Interviewer: The target is the chemotaxis protein CheW from Desulfatirhabdium butyrativorans: MDVLTFQVGGEWYGLDAGIVHRVVEEYAVYPVPMMPMFYKGLLFYRGDLYDVIDLGVLLGSKPATGSRLMLFRWRHHAMAFLADVIGSIRLLEDRSKDRIVLETGEIVRILPMERWIERILNNGHGSGEIQADLPAGIG

The starting design is a 71-residue minibinder: SPFEEAIKEIKKLSKIFGFSPEQVEEIIKALKEFFENKKDSEDKSDDYSIFWDMIQALKEVFREKVEEEEQ

Backbone model:
Amino acid sequence: MDVLTFQVGGEWYGLDAGIVHRVVEEYAVYPVPMMPMFYKGLLFYRGDLYDVIDLGVLLGSKPATGSRLMLFRWRHHAMAFLADVIGSIRLLEDRSKDRIVLETGEIVRILPMERWIERILNNGHGSGEIQADLPAGIG
Amino acid sequence: SPFEEAIKEIKKLSKIFGFSPEQVEEIIKALKEFFENKKDSEDKSDDYSIFWDMIQALKEVFREKVEEEEQ
């Protein structure tokens, strides 16, 4: 599996690169009233609507500082993730593993897309502000 | 009402993104169905919930539109 790496709050994460359609730097986001702080708004891109998610805020950190969005579709979800840094693509040969160790000794946490979506939906519909890092064995 | 506030937002989005009157009607219809379903249940809690439903209604209509244009 090819993994697109990215950084949020000083921690590295990974997504399946196969679902990322595009990485864009030039875009306009339309904010939606009374949404959680991690929900930056809607992006209309090539005839489709994407939810733009600030991963820094979603994970209980500061607003993301990066300018690039990772646009993806997974099942019926069209979303765009904004992170601090969008890194390189790395090969994960063993799909049973949930991490990659970089040459620096830093760990890339690879979460199933279900865990990302659940966090967004649970905190978009009834929860208050988002707590710290994802619970899946990282924090 | 939260429903009326969501309709105002849909109309703003319509002008910004250039939605057709038919698309606006479809979006409002989808939102109305979500609202009526929640009205019959105990899960109508606050205003930000309606805006999340508005987003889903928008995406439902635009997902159908994209598929039709590929024809």

How does it sit?

Designer: Every structure and outcome here is computed, not measured. The binder's first helix lies against CheW's Tyr30. From its third helix, Phe51, Trp52 and Ile55 cover the target loop from Val32 to Met35, Phe62 rests on strand residues Phe44 and Leu49, and Lys59 pairs with CheW's Asp51.

Interviewer: Do Phe51Leu and Arg63Tyr together make the binder stick better?

Designer: No, predicted binding is worse. Phe51 had covered CheW's Val32, Pro33 and Met34, and Arg63 had touched its His76. The variant has no reliable pose, so I can't apportion blame.

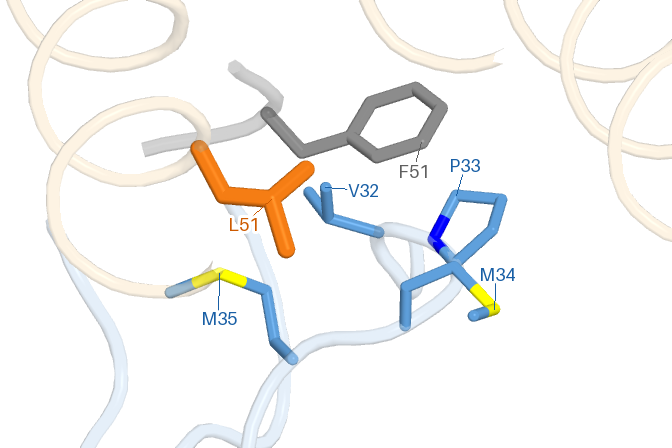
Phe51Leu beside target Val32 to Met35, with the old side chain gray, the new one orange and target residues blue. Throughout, dashed lines are the polar contacts of just the one model drawn; only those that persist from model to model count as bonds in the text.

Interviewer: How would you rate Lys59Phe?

Designer: Very harmful, by prediction. Lysine lay against CheW's Leu49, formed a salt bridge with Asp51 and hydrogen-bonded to the Ala78 backbone. Phenylalanine can make neither polar link, which may be why no convincing pose emerges.

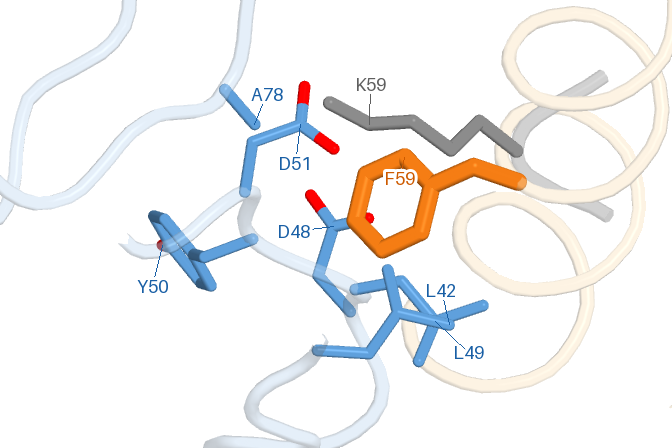
Lys59Phe, overlaid on the earlier pose, near target Leu49, Asp51 and Ala78.

Interviewer: Is the binder worse after Glu9Thr with Arg63Lys?

Designer: No, it is expected to bind about the same. Threonine loses glutamate's hydrogen bond to CheW's Tyr30, while lysine trades His76 for a salt bridge with CheW's Asp48. Loss and gain may cancel.

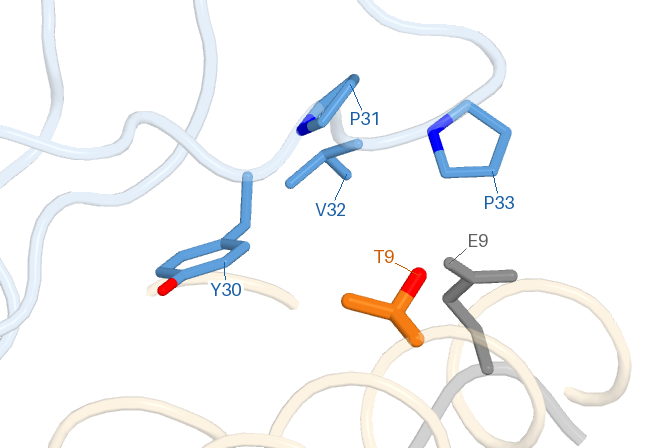
Glu9Thr beside target Tyr30 to Pro33.

Interviewer: Briefly, what does Phe62Asn do?

Designer: It boosts predicted binding and becomes the current lead. The ring lay on CheW's Phe44 and Leu49. Asparagine keeps Leu49 and hydrogen-bonds to the Gly47 backbone. Glycine leaves its backbone accessible, so a small amide plausibly suits this spot.

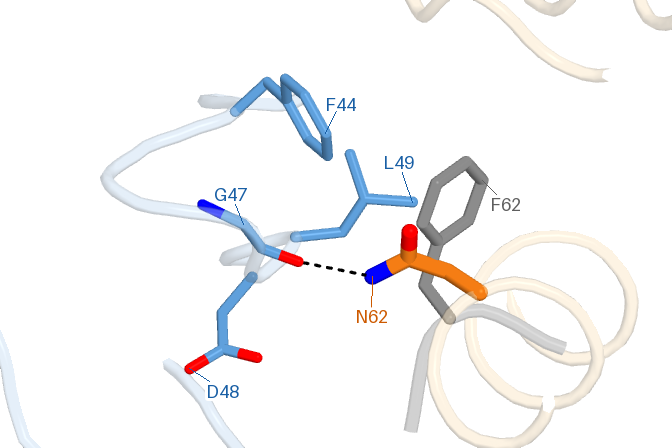
Phe62Asn near target Phe44, Gly47 and Leu49.

Interviewer: Which ranks higher, Phe51Ile or the current lead?

Designer: The lead is predicted to bind far more strongly. Isoleucine abandons CheW's Val32, Pro33 and Met34 for Met35, which the binder's Trp52 stops touching. A short, branched side chain apparently cannot cover the loop as the flat ring does.

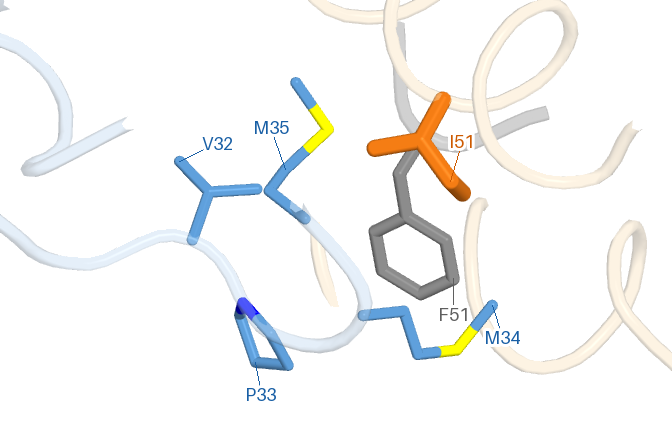
Phe51Ile against target Val32 to Met35.

Interviewer: Does Ile16Phe improve binding?

Designer: No, modelled binding is worse. Both side chains meet CheW's Tyr30, and the binder's Glu9 and Leu13 even gain contact with it, so the contacts don't explain the decline.

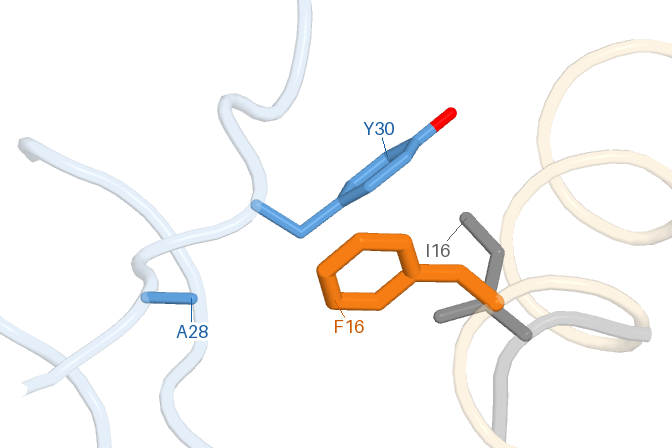
Ile16Phe near target Ala28 and Tyr30.

Interviewer: What is your rating of Val66Tyr?

Designer: Most likely neutral, as computed. Valine grazes CheW's Gly47 and tyrosine settles against it, but extra contact at this edge seems to bring little.

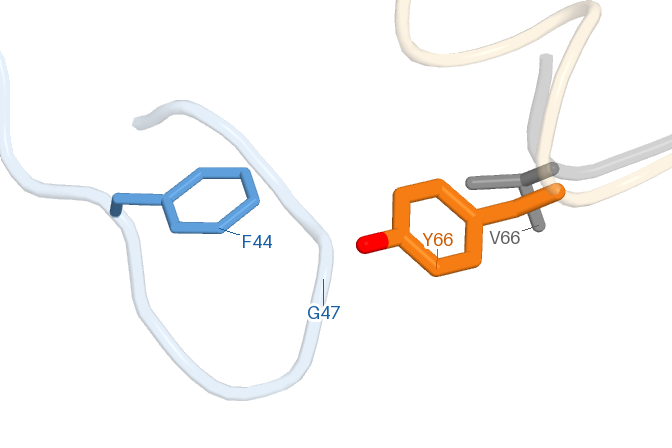
Val66Tyr near target Phe44 and Gly47.

Interviewer: Does Pro2Val leave us with a worse binder?

Designer: No, predicted binding is about the same. Neither residue, at the start of the first helix, keeps contact with CheW.

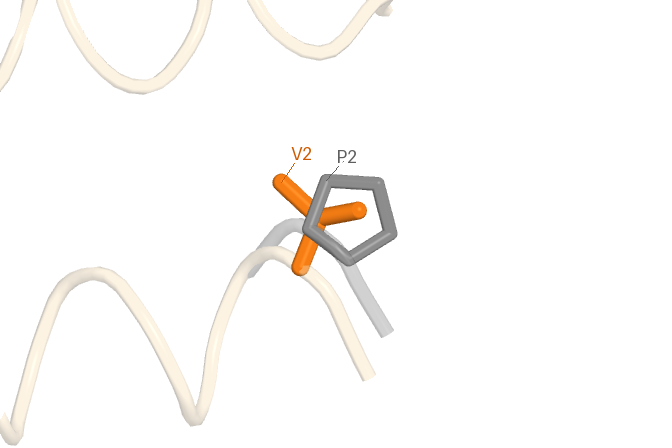
Pro2Val, with no target residue close enough to show.

Interviewer: How do Phe17Leu and Phe51Trp change things?

Designer: Together they erode predicted binding severely. Leucine keeps CheW's Phe44 and Leu49 but loses Tyr30 and Leu42. Tryptophan retains the ring's loop contacts and adds Met35. More contact need not mean better fit, though either edit could be responsible.

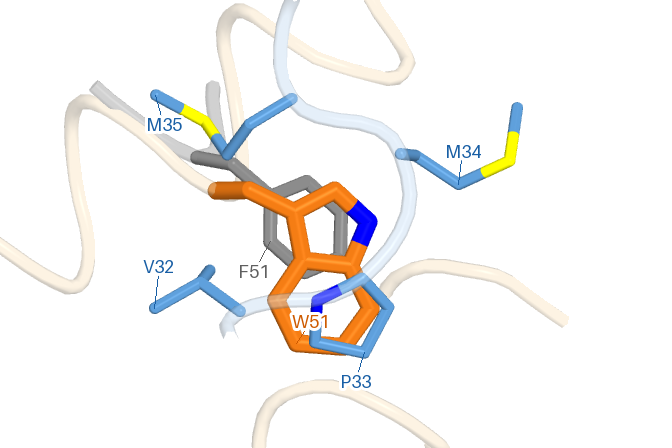
Phe51Trp against target Val32 to Met35.

Interviewer: How does Glu9Gln rank against the current lead?

Designer: They look equivalent in the predictions. Both side chains rest on CheW's Pro33, suggesting the negative charge is dispensable.

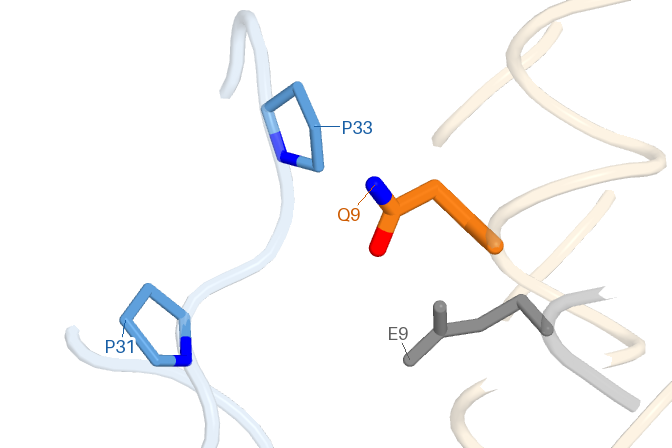
Glu9Gln beside target Pro31 and Pro33.

Interviewer: Does Asn62Leu make it stick better?

Designer: No, predicted binding is far worse. Leucine touches CheW's Phe44 and Leu49, as phenylalanine did, but loses the Gly47 hydrogen bond. Both hydrophobic residues trail asparagine, so that bond probably matters more than the packing.

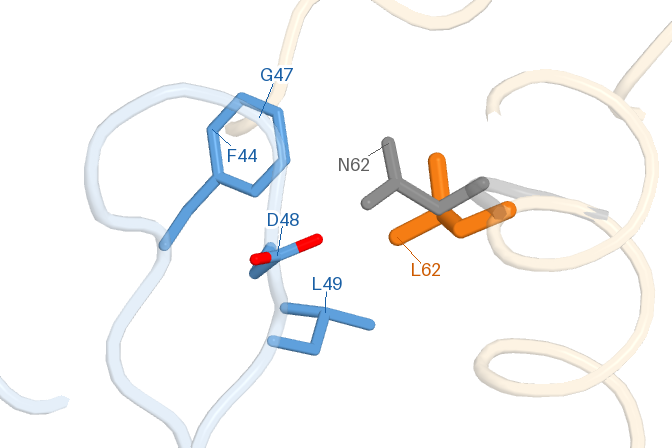
Asn62Leu near target Phe44, Gly47 and Leu49.

Interviewer: How do you rate Val61Ala?

Designer: Harmful, according to the prediction. Neither residue steadily touches CheW, so the interface offers no clear explanation. Valine might support the binder's own fold.

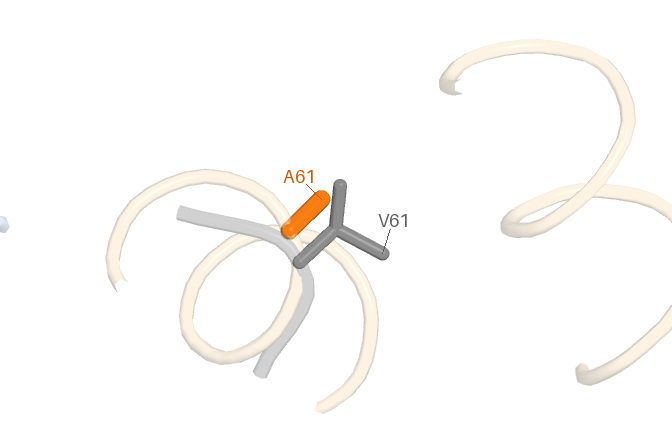
Val61Ala, with no target residue near enough to draw.

Interviewer: Is Tyr48Phe worse than the current lead?

Designer: No, it is modelled to bind about the same. Tyrosine only brushes CheW around Met34 and Met35. Phenylalanine lies against Met35, Pro36, Gly124 and His125, without evident benefit.

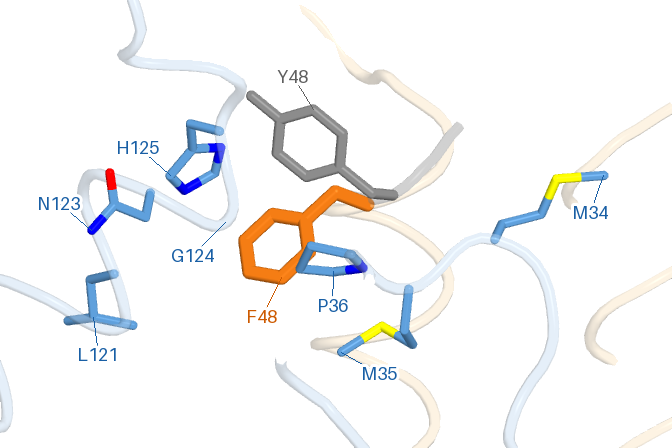
Tyr48Phe near target Met35, Pro36, Gly124 and His125.

Interviewer: What do Pro21Asp and Val66Tyr do together?

Designer: They leave predicted binding as it is. Position 21, in the second helix, stays clear of CheW, and tyrosine again reaches the target's Gly47 to no advantage.

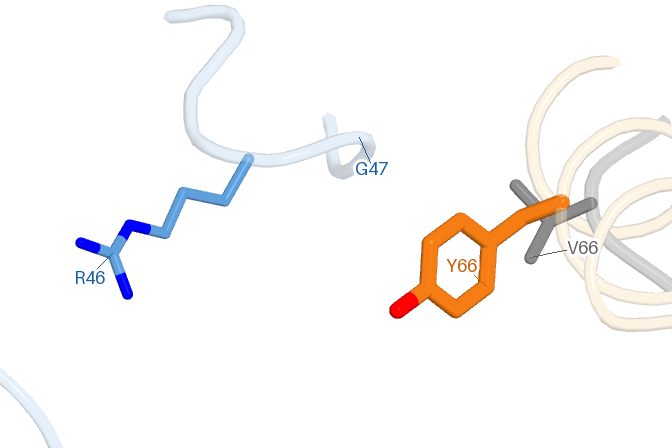
Val66Tyr beside target Arg46 and Gly47.

Interviewer: Which binds more strongly, Tyr48Ser or the current lead?

Designer: Neither, as predicted. Serine, like tyrosine, merely skims CheW's Met34, Met35 and nearby residues. The ring appears optional here.

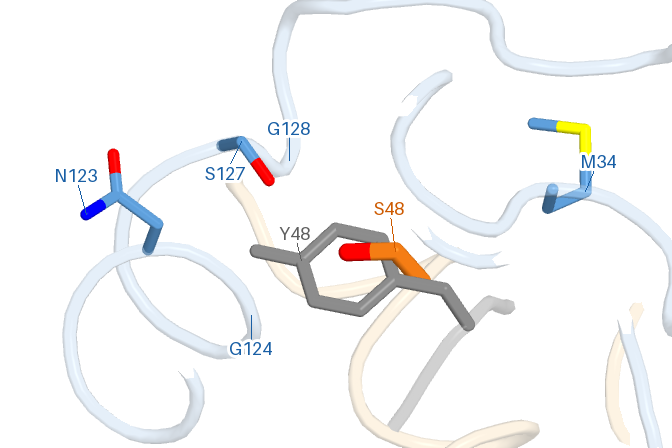
Tyr48Ser near target Met34, Gly124 and Ser127.

Interviewer: Do Ile16Val and Trp52Met improve binding?

Designer: No, computed binding stays roughly where it was. Valine still meets CheW's Tyr30, while methionine keeps Met35 but loses Tyr39. The binder's Tyr48 and Phe51 gain contact with Met35 as Ile55 loses it, so neighbors may compensate.

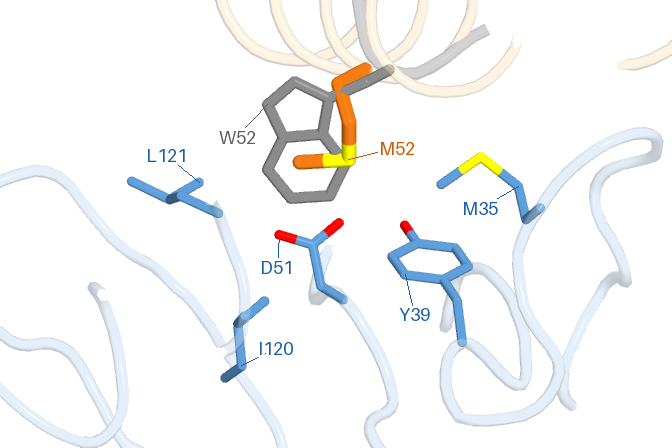
Trp52Met near target Met35, Tyr39 and Leu121.

Interviewer: How would you rate Phe17Met with Ala57Val?

Designer: Beneficial, by prediction, and the pair joins Asn62 in the current lead. Methionine keeps CheW's Phe44 and Leu49 but gives up Tyr30 and Leu42, and position 57 has no steady target contact either way. The binder's Glu9, Lys12 and Leu13 now engage Tyr30, while Lys59 loses its backbone hydrogen bond. The first helix may settle better, but leucine at 17 touched the same residues as methionine, and neither edit can be credited alone.

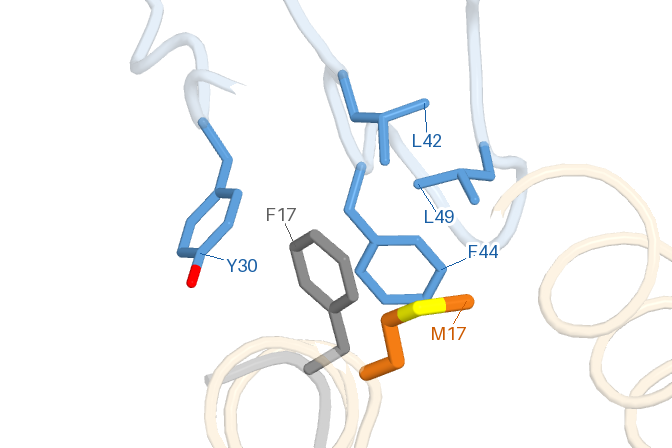
Phe17Met among target Tyr30, Leu42, Phe44 and Leu49.

Interviewer: Is the binder worse after Arg63Gln and Val66Met?

Designer: No, expected binding is about the same. Position 63 now makes no lasting contact with either side chain, and methionine, like valine, just grazes CheW's Gly47.

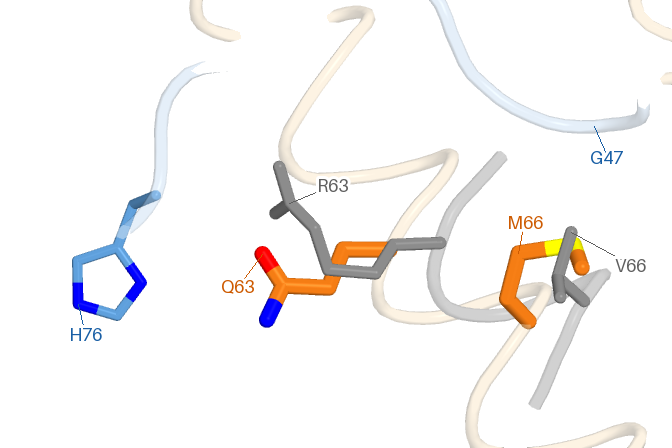
Val66Met and Arg63Gln near target Gly47 and His76.

Interviewer: And the effect of Lys12Val with Arg63Lys?

Designer: Predicted binding is essentially unchanged. Valine takes over lysine's contact with CheW's Tyr30, suggesting that a nonpolar surface suffices, and Lys63 only brushes the target's His76.

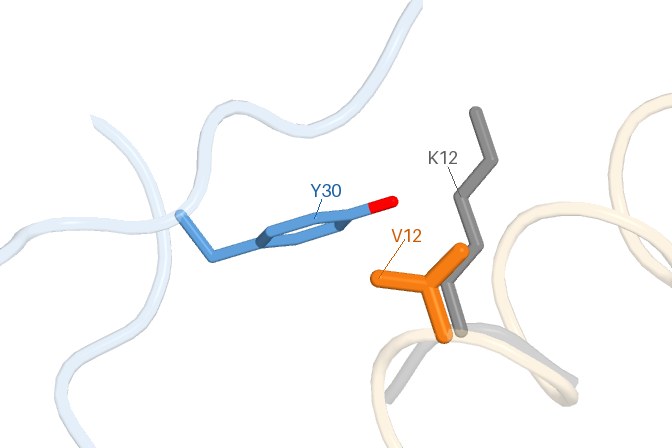
Lys12Val beside target Tyr30.

Interviewer: Which design comes out best?

Designer: The one carrying Phe17Met, Ala57Val and Phe62Asn: SPFEEAIKEIKKLSKIMGFSPEQVEEIIKALKEFFENKKDSEDKSDDYSIFWDMIQVLKEVNREKVEEEEQ

It is predicted to bind far better than the start, with a confidently modelled interface.

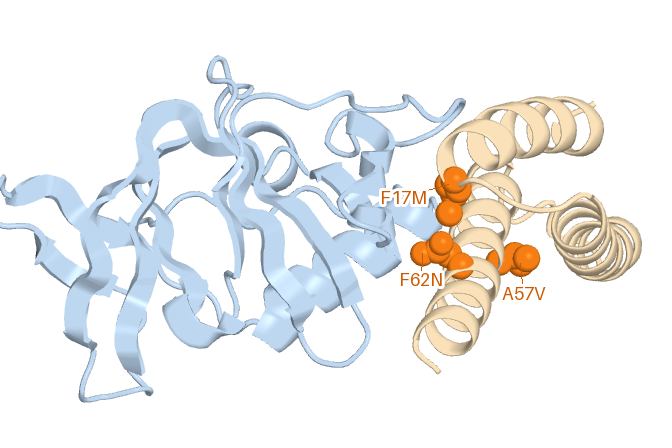
The final complex, with the target pale blue, the binder pale orange and changed side chains as orange spheres.

Interviewer: So what does this target want from a binder?

Designer: The predictions favor a hydrophobic face with specific polar anchors. Keep phenylalanine at binder position 51 over CheW's Val32 to Met34, supported by hydrophobic residues at 52 and 55. Keep Lys59 for the target's Asp51 and Asn62 for its Gly47 backbone. On the first helix, they favor Leu13 and a modest aliphatic residue at 16 against CheW's Tyr30, and Met17 against its Phe44 and Leu49, paired with Val57 in the third helix.

They argue against isoleucine at 51, phenylalanine at 16 or 59, hydrophobic residues at 62 and alanine at 61. Positions 9, 48 and 66 look tolerant, and added contact at 48 or 66 brings no predicted gain.